Reading the interface between a nanobody and a BLUF domain

The starting design is a nanobody of 121 residues, set against a largely helical face of a BLUF domain-containing protein from Sphingomonas citricola. All structures and binding effects here come from computation, and none is measured.

Target sequence: MHRLIYVSRSLIAGLPDAVAEIVERSAVRNATAGVTGMLWHDGGHFIQALEGDVDAVAATFGRIMDDPRHTAIDIVANRAIARPMFGAWSMIQADESKVGTESAVFLYGLTHDQDTPGKRRMREVLREAFEA

Starting nanobody: QVQLQESGGGLVQAGGSLRLSCAASGRLSSITATGWYRQAPGKERELVATILDTGGPFYADSVRGRFTIARDNAKNTVYLQMNSLNPEDTAVYYCNALIVDRTTKKIYDYWGQGTQVTVSS

Modelled complex:
Amino acid sequence: MHRLIYVSRSLIAGLPDAVAEIVERSAVRNATAGVTGMLWHDGGHFIQALEGDVDAVAATFGRIMDDPRHTAIDIVANRAIARPMFGAWSMIQADESKVGTESAVFLYGLTHDQDTPGKRRMREVLREAFEA
Amino acid sequence: QVQLQESGGGLVQAGGSLRLSCAASGRLSSITATGWYRQAPGKERELVATILDTGGPFYADSVRGRFTIARDNAKNTVYLQMNSLNPEDTAVYYCNALIVDRTTKKIYDYWGQGTQVTVSS
Repeated sequence: MHRLIYVSRSLIAGLPDAVAEIVERSAVRNATAGVTGMLWHDGGHFIQALEGDVDAVAATFGRIMDDPRHTAIDIVANRAIARPMFGAWSMIQADESKVGTESAVFLYGLTHDQDTPGKRRMREVLREAFEA
Repeated sequence: QVQLQESGGGLVQAGGSLRLSCAASGRLSSITATGWYRQAPGKERELVATILDTGGPFYADSVRGRFTIARDNAKNTVYLQMNSLNPEDTAVYYCNALIVDRTTKKIYDYWGQGTQVTVSS
């Protein structure tokens, strides 16, 4: 089983209907491929965790890299795992709700093991997510 | 401000148990997550377990089924029960608290000083 986490810059920040479409289609596509995880967004960025079979995660990430709705993709984590951490599926919008704050804090905590450029970028995005 | 104090570390034989405590003081109502991290000599720090205000718990693969994280709200303390210890669990264990400050709208983290756990063969 494999986990891949990336951070990217959204090209659809002012297009809420486009974000809603991603949410709906991603949930169906990931479930069909046996890929679980989380997609987090704050209007200007995406952070996504993908967990599943190594080939399924690789195929899913290949489609994500070619998606024209975002750019500047940095891999934050890419490793073998024994068990999923993010559960079946979730889509998280950055906001002051309990789910929004707990999800951002959880992702932030995952950056504490190493000091890499990708993890620094992810921390900065998450730290500033609630400022408007 | 949040201050964290770890305790409960020590020397134990393989197969044994320890319970670590992380006592928090200060502005405790703002804490969103409390977690345990560990660092062995010459290794990178790693997540052990985390618990959220309403979510979790979550565990690293290496400790799942052996370690349990629990919160005692009456004592403002988070515990890590460590069972079936082996020498690979030898490390300094750190408590971390994460908050979302309501005024600045930013995530802040606080760390304890660490407590040593040594598992002999």

Numbering runs sequentially along each chain, with no antibody scheme. The binder straddles the target helix that runs from K98 to H112. In CDR2, binder T50, L52 and F58 gather around target F106, while D53, T54 and G55 meet target K98 and E102. In CDR3, binder L98, V100 and I107 cover a nonpolar patch that includes target V105, Y108 and F130, and K105 and K106 pair with nearby glutamates. The framework reaches target H112 and Q114 in one direction and A82 and R83 in another.

The first design mutates V to F at position 100, in CDR3, and is a predicted gain for binding. Valine rests against target T101 and F130. Phenylalanine keeps both and reaches target E96, with which binder R102 now forms a salt bridge and a hydrogen bond. The larger side chain probably fills this edge of the patch better, although binder I107 loses contact with target F130. This design becomes the running best.

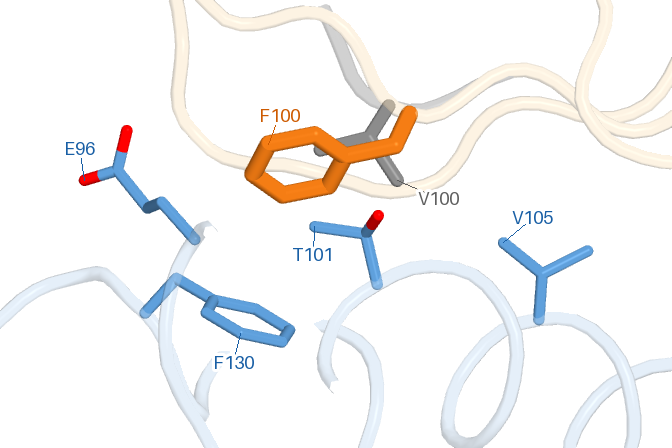
V to F at binder position 100, with the old side chain in gray, the new one in orange, and target E96, T101, V105 and F130 in blue. Only one of the repeated predictions is pictured each time, with dashes for its possible hydrogen bonds; some don't hold up in repeat predictions, and the text doesn't count them.

L to H at position 52, in CDR2, is predicted to preserve the affinity of the running best. Histidine lies against target F106 just as leucine does. Elsewhere, new contacts with target H112 appear, while binder D53 and T54 let go of target K98. These changes may offset one another, and leucine stays.

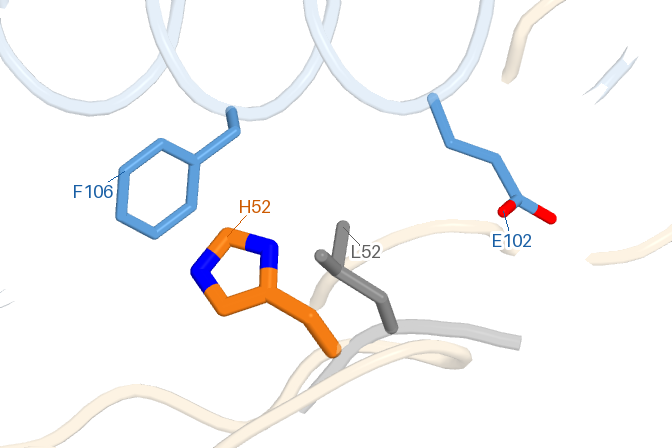
L to H at binder position 52, with target E102 and F106.

With F to D at position 58, also in CDR2, predicted binding moves upward. Phenylalanine offers only nonpolar contact with target M85 and F106. Aspartate still touches both and adds salt bridges to R3 and R79 on the target's strands. The pose shifts too: binder R64 no longer faces the positive charge of target R83, and the framework trades its D61 contacts for hydrogen bonds to target Q114 and D115. Charge pairing is the likely driver, showing that an aromatic residue at an interface can be worth replacing when arginines are within reach. The running best now carries F100 and D58.

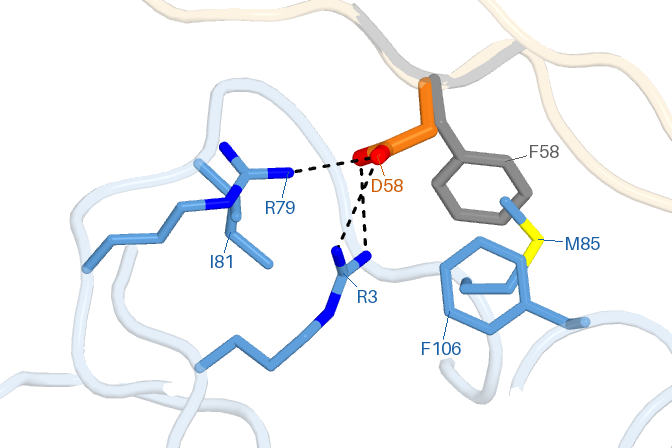
F to D at binder position 58, with the old binder laid onto the new pose and target R3, R79, I81, M85 and F106 drawn.

In silico, the design with R to Q at position 102, in CDR3, is on par with the running best. Arginine donates a hydrogen bond to the backbone of target E96, whereas glutamine only grazes target T101. That bond evidently adds little, perhaps because water can take its place. Arginine is retained.

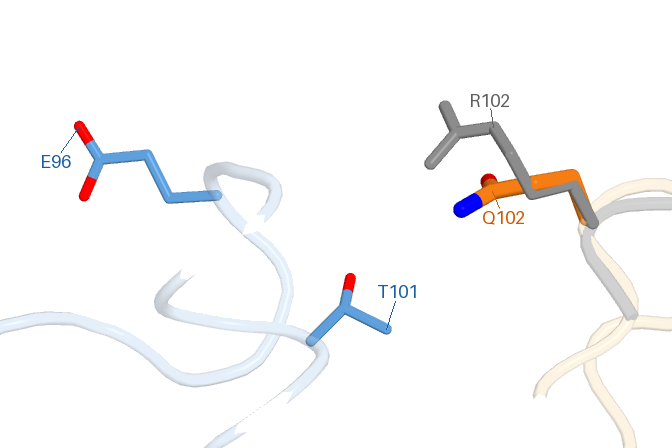
R to Q at binder position 102, with target E96 and T101.

When K to E at position 106, in CDR3, is modeled, the complex is destabilized. Both side chains lean on target F130 and A132, but glutamate lacks lysine's hydrogen bond to the backbone of target A129. Binder Y108 also loses target A132. This end of the target is acidic, with E128 and E131 close by, so an added negative charge is probably unwelcome. Lysine stays.

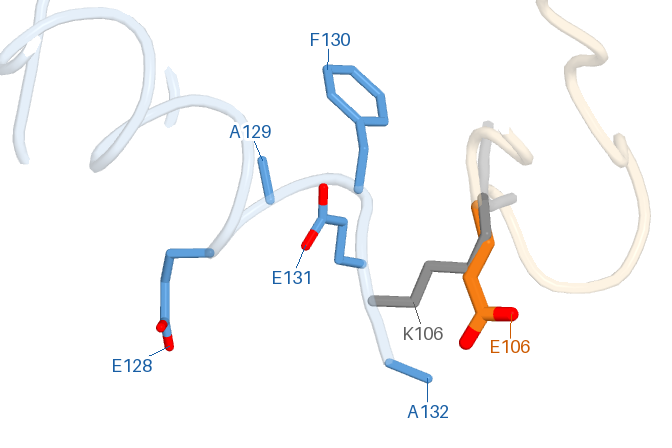
K to E at binder position 106, with target E128, A129, F130, E131 and A132.

Y to G at position 59, in CDR2, is a predicted loss for binding. Tyrosine hydrogen-bonds to target R79 through its backbone, while glycine makes only glancing contact. Binder D58 also slips off target F106, and binder L52 off target E102. Glycine has the backbone atoms for the same bond, so the likely cause is added flexibility: a side chain can matter by holding its segment in shape. The mutation is dropped.

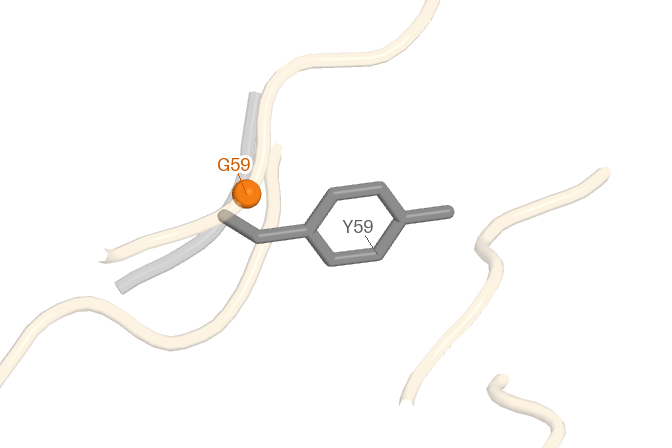
Y to G at binder position 59, with no target residue close enough to be drawn.

G to L at position 55, in CDR2, is predicted to enhance affinity relative to the running best. Glycine merely brushes target M85 and E102. Leucine settles among target M85, F86, W89, V99, E102 and S103, and its backbone hydrogen-bonds to E102. Neighboring binder T54 moves from target K98 to W89. The natural reading is that glycine leaves a largely hydrophobic pocket empty and leucine fills it. L55 joins F100 and D58 in the running best.

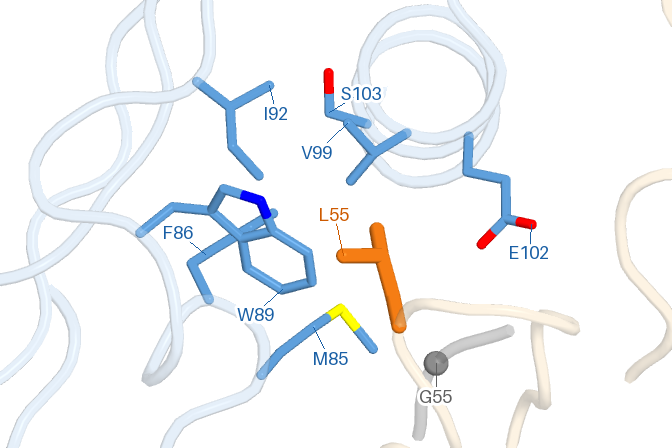
G to L at binder position 55, with target M85, F86, W89, I92, V99, E102 and S103.

For Y to M at position 108, in CDR3, predicted binding moves neither up nor down. The binder's tyrosine touches only A132, the target's last residue, and methionine finds no lasting partner. Binder K106 shifts from target A132 to E131. Such a peripheral contact seems dispensable, and tyrosine remains.

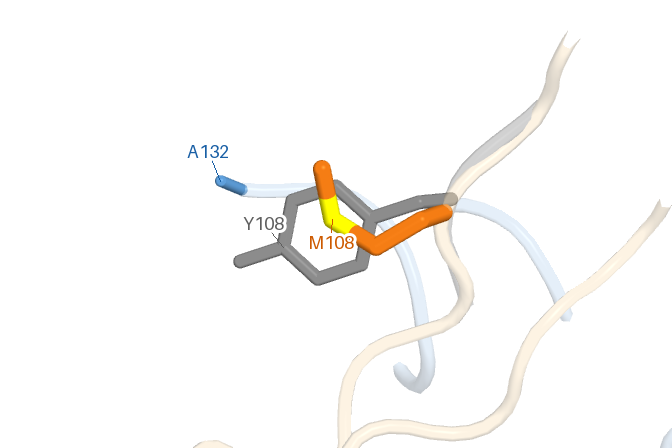
Y to M at binder position 108, with target A132.

The design with N to A at position 96, at the base of CDR3, has a computed affinity level with the running best. Asparagine only skims target H112, and alanine makes no consistent contact. Binder L98 and D109 lose some packing without apparent cost. Asparagine seems to contribute little directly, but the mutation is not kept.

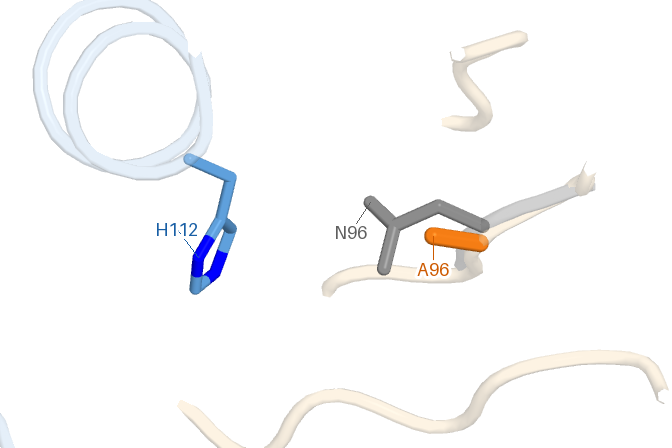
N to A at binder position 96, with target H112.

Modeling L to I at position 55 leaves the stability of the complex essentially unchanged. Isoleucine occupies the same pocket and keeps the backbone bond to target E102. It misses target V99, which binder T54 picks up. Together with the glycine result, this suggests that the pocket wants hydrophobic bulk and accepts either branching pattern. Leucine stays.

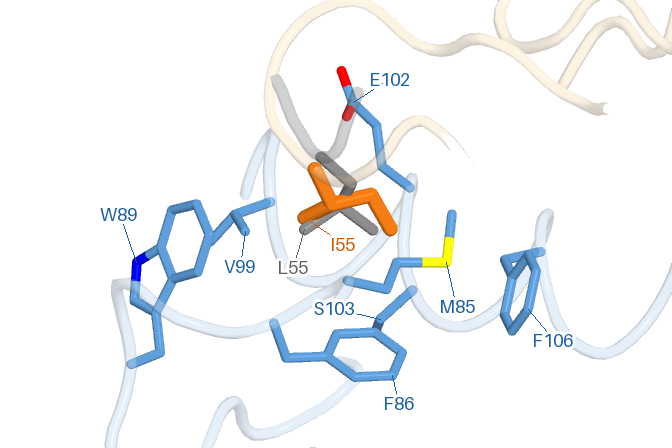
L to I at binder position 55, with target M85, F86, W89, V99, E102, S103 and F106.

D to T at position 53, in CDR2, is predicted to be binding-neutral. Aspartate forms a salt bridge with target K98 but also sits near the negative charge of target E102. Threonine gives up both the attraction and the repulsion, and hydrogen-bonds to E102 through its backbone. Some neighboring contact with target W89 and V99 goes as well. The effects plausibly cancel, and aspartate is retained.

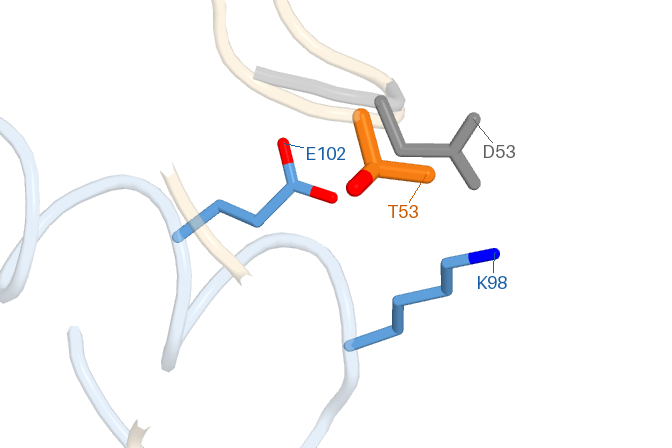
D to T at binder position 53, with target K98 and E102.

F to Y at position 100 is expected to maintain the affinity of the running best. The ring keeps target T101 and F130, the new hydroxyl hydrogen-bonds to target E96, and binder R102 forms a salt bridge there too. These polar additions may only replace bonds to water. Since both aromatics fare alike and phenylalanine outdoes valine, the ring appears to be what counts. Phenylalanine stays.

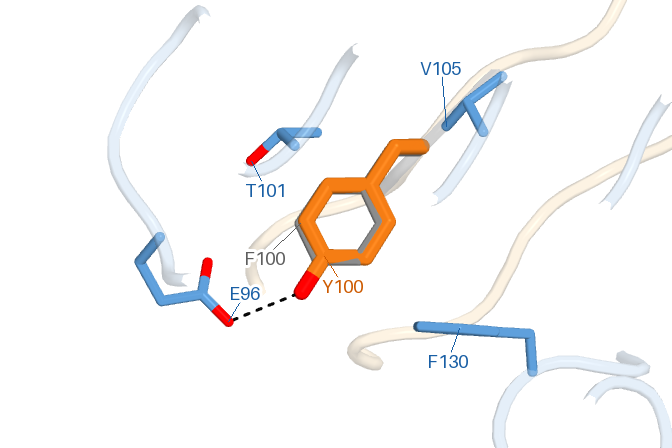
F to Y at binder position 100, with target E96, T101, V105 and F130.

L to F at position 98, in CDR3, brings no shift in predicted binding. Leucine sits against target V105 and Y108, and phenylalanine extends that footprint to target G109 and H112. Binder D109 meanwhile loses its packing against H112, so the ring may be taking over surface that is already covered. Leucine remains.

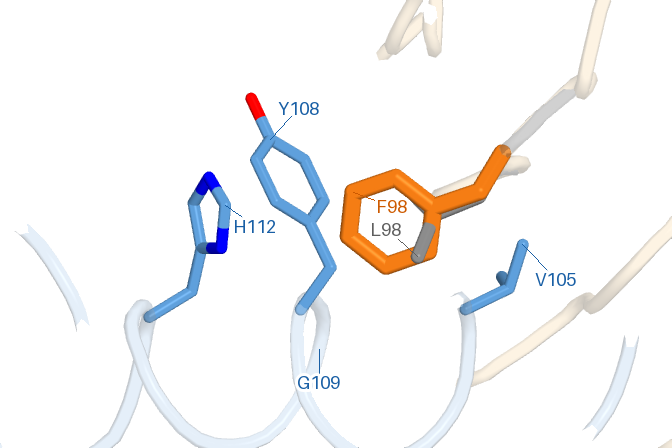
L to F at binder position 98, with target V105, Y108, G109 and H112.

In silico, the design with L to P at position 52 matches the running best in affinity. Proline keeps leucine's contacts with target M85 and E102 but loses F106. The loop's contacts rearrange, with binder G56 gaining a backbone hydrogen bond to target M85 and binder T54 exchanging target W89 for V99. With histidine also tolerated earlier, this position looks permissive. The running best is unchanged.

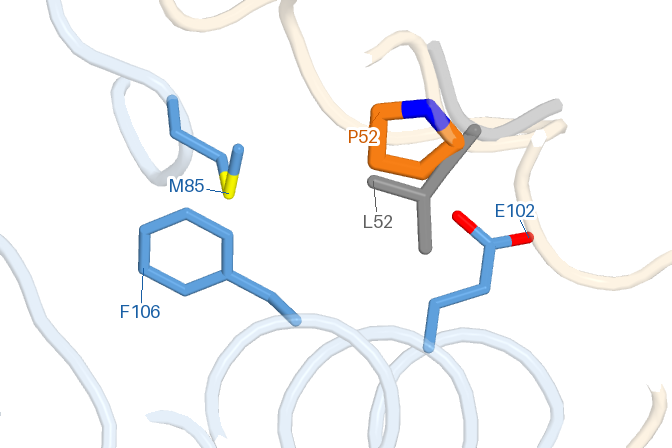
L to P at binder position 52, with target M85, E102 and F106.

When I to E at position 107, in CDR3, is modeled, the complex is strongly destabilized. Isoleucine nestles among target V105, Y108 and F130, and makes a backbone hydrogen bond with F130. Glutamate still touches target Y108 and F130 and gains a salt bridge to target R127, but loses V105 and the backbone bond. Distant framework contacts with target Q114 and D115 disappear too. The salt bridge probably cannot repay the cost of placing a charge in a hydrophobic patch, and isoleucine stays.

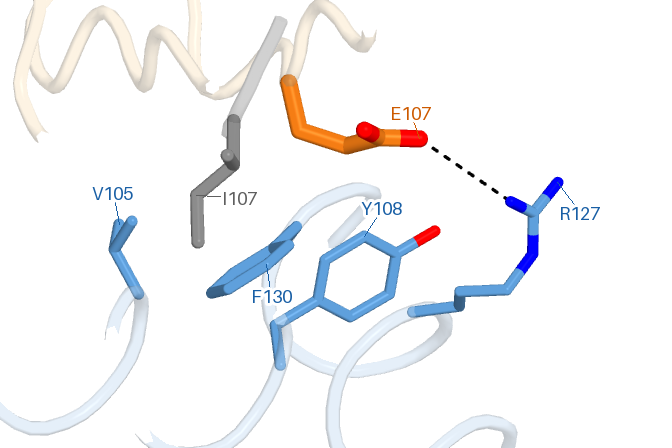
I to E at binder position 107, with target V105, Y108, R127 and F130.

The overall best design carries V to F at position 100, F to D at position 58 and G to L at position 55. It is predicted to bind far better than the starting design, and its interface is modeled with confidence.

Final nanobody: QVQLQESGGGLVQAGGSLRLSCAASGRLSSITATGWYRQAPGKERELVATILDTLGPDYADSVRGRFTIARDNAKNTVYLQMNSLNPEDTAVYYCNALIFDRTTKKIYDYWGQGTQVTVSS

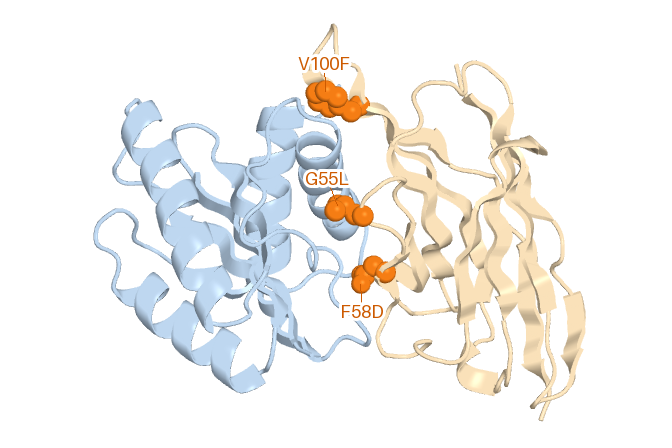
The whole final complex, with the target in pale blue, the binder in pale orange, and the side chains that differ from the start as orange spheres.

For this target, the predictions favor hydrophobic contact on both sides of the K98 to H112 helix, supported by well-placed charges. On one side, binder position 55 wants leucine or isoleucine in the pocket by target M85, F86 and W89, and position 58 wants aspartate facing target R3 and R79. On the other, position 107 wants a nonpolar residue such as isoleucine against target V105, Y108 and F130, position 100 an aromatic ring by target T101 and F130, and position 106 lysine near the acidic C-terminus. Binder positions 52, 53, 96, 98, 102 and 108 tolerate the substitutions tried, while the framework contacts around target H112 remain untested. The predictions argue against glycine at binder position 55 or 59, against glutamate at 106, and most strongly against glutamate at 107.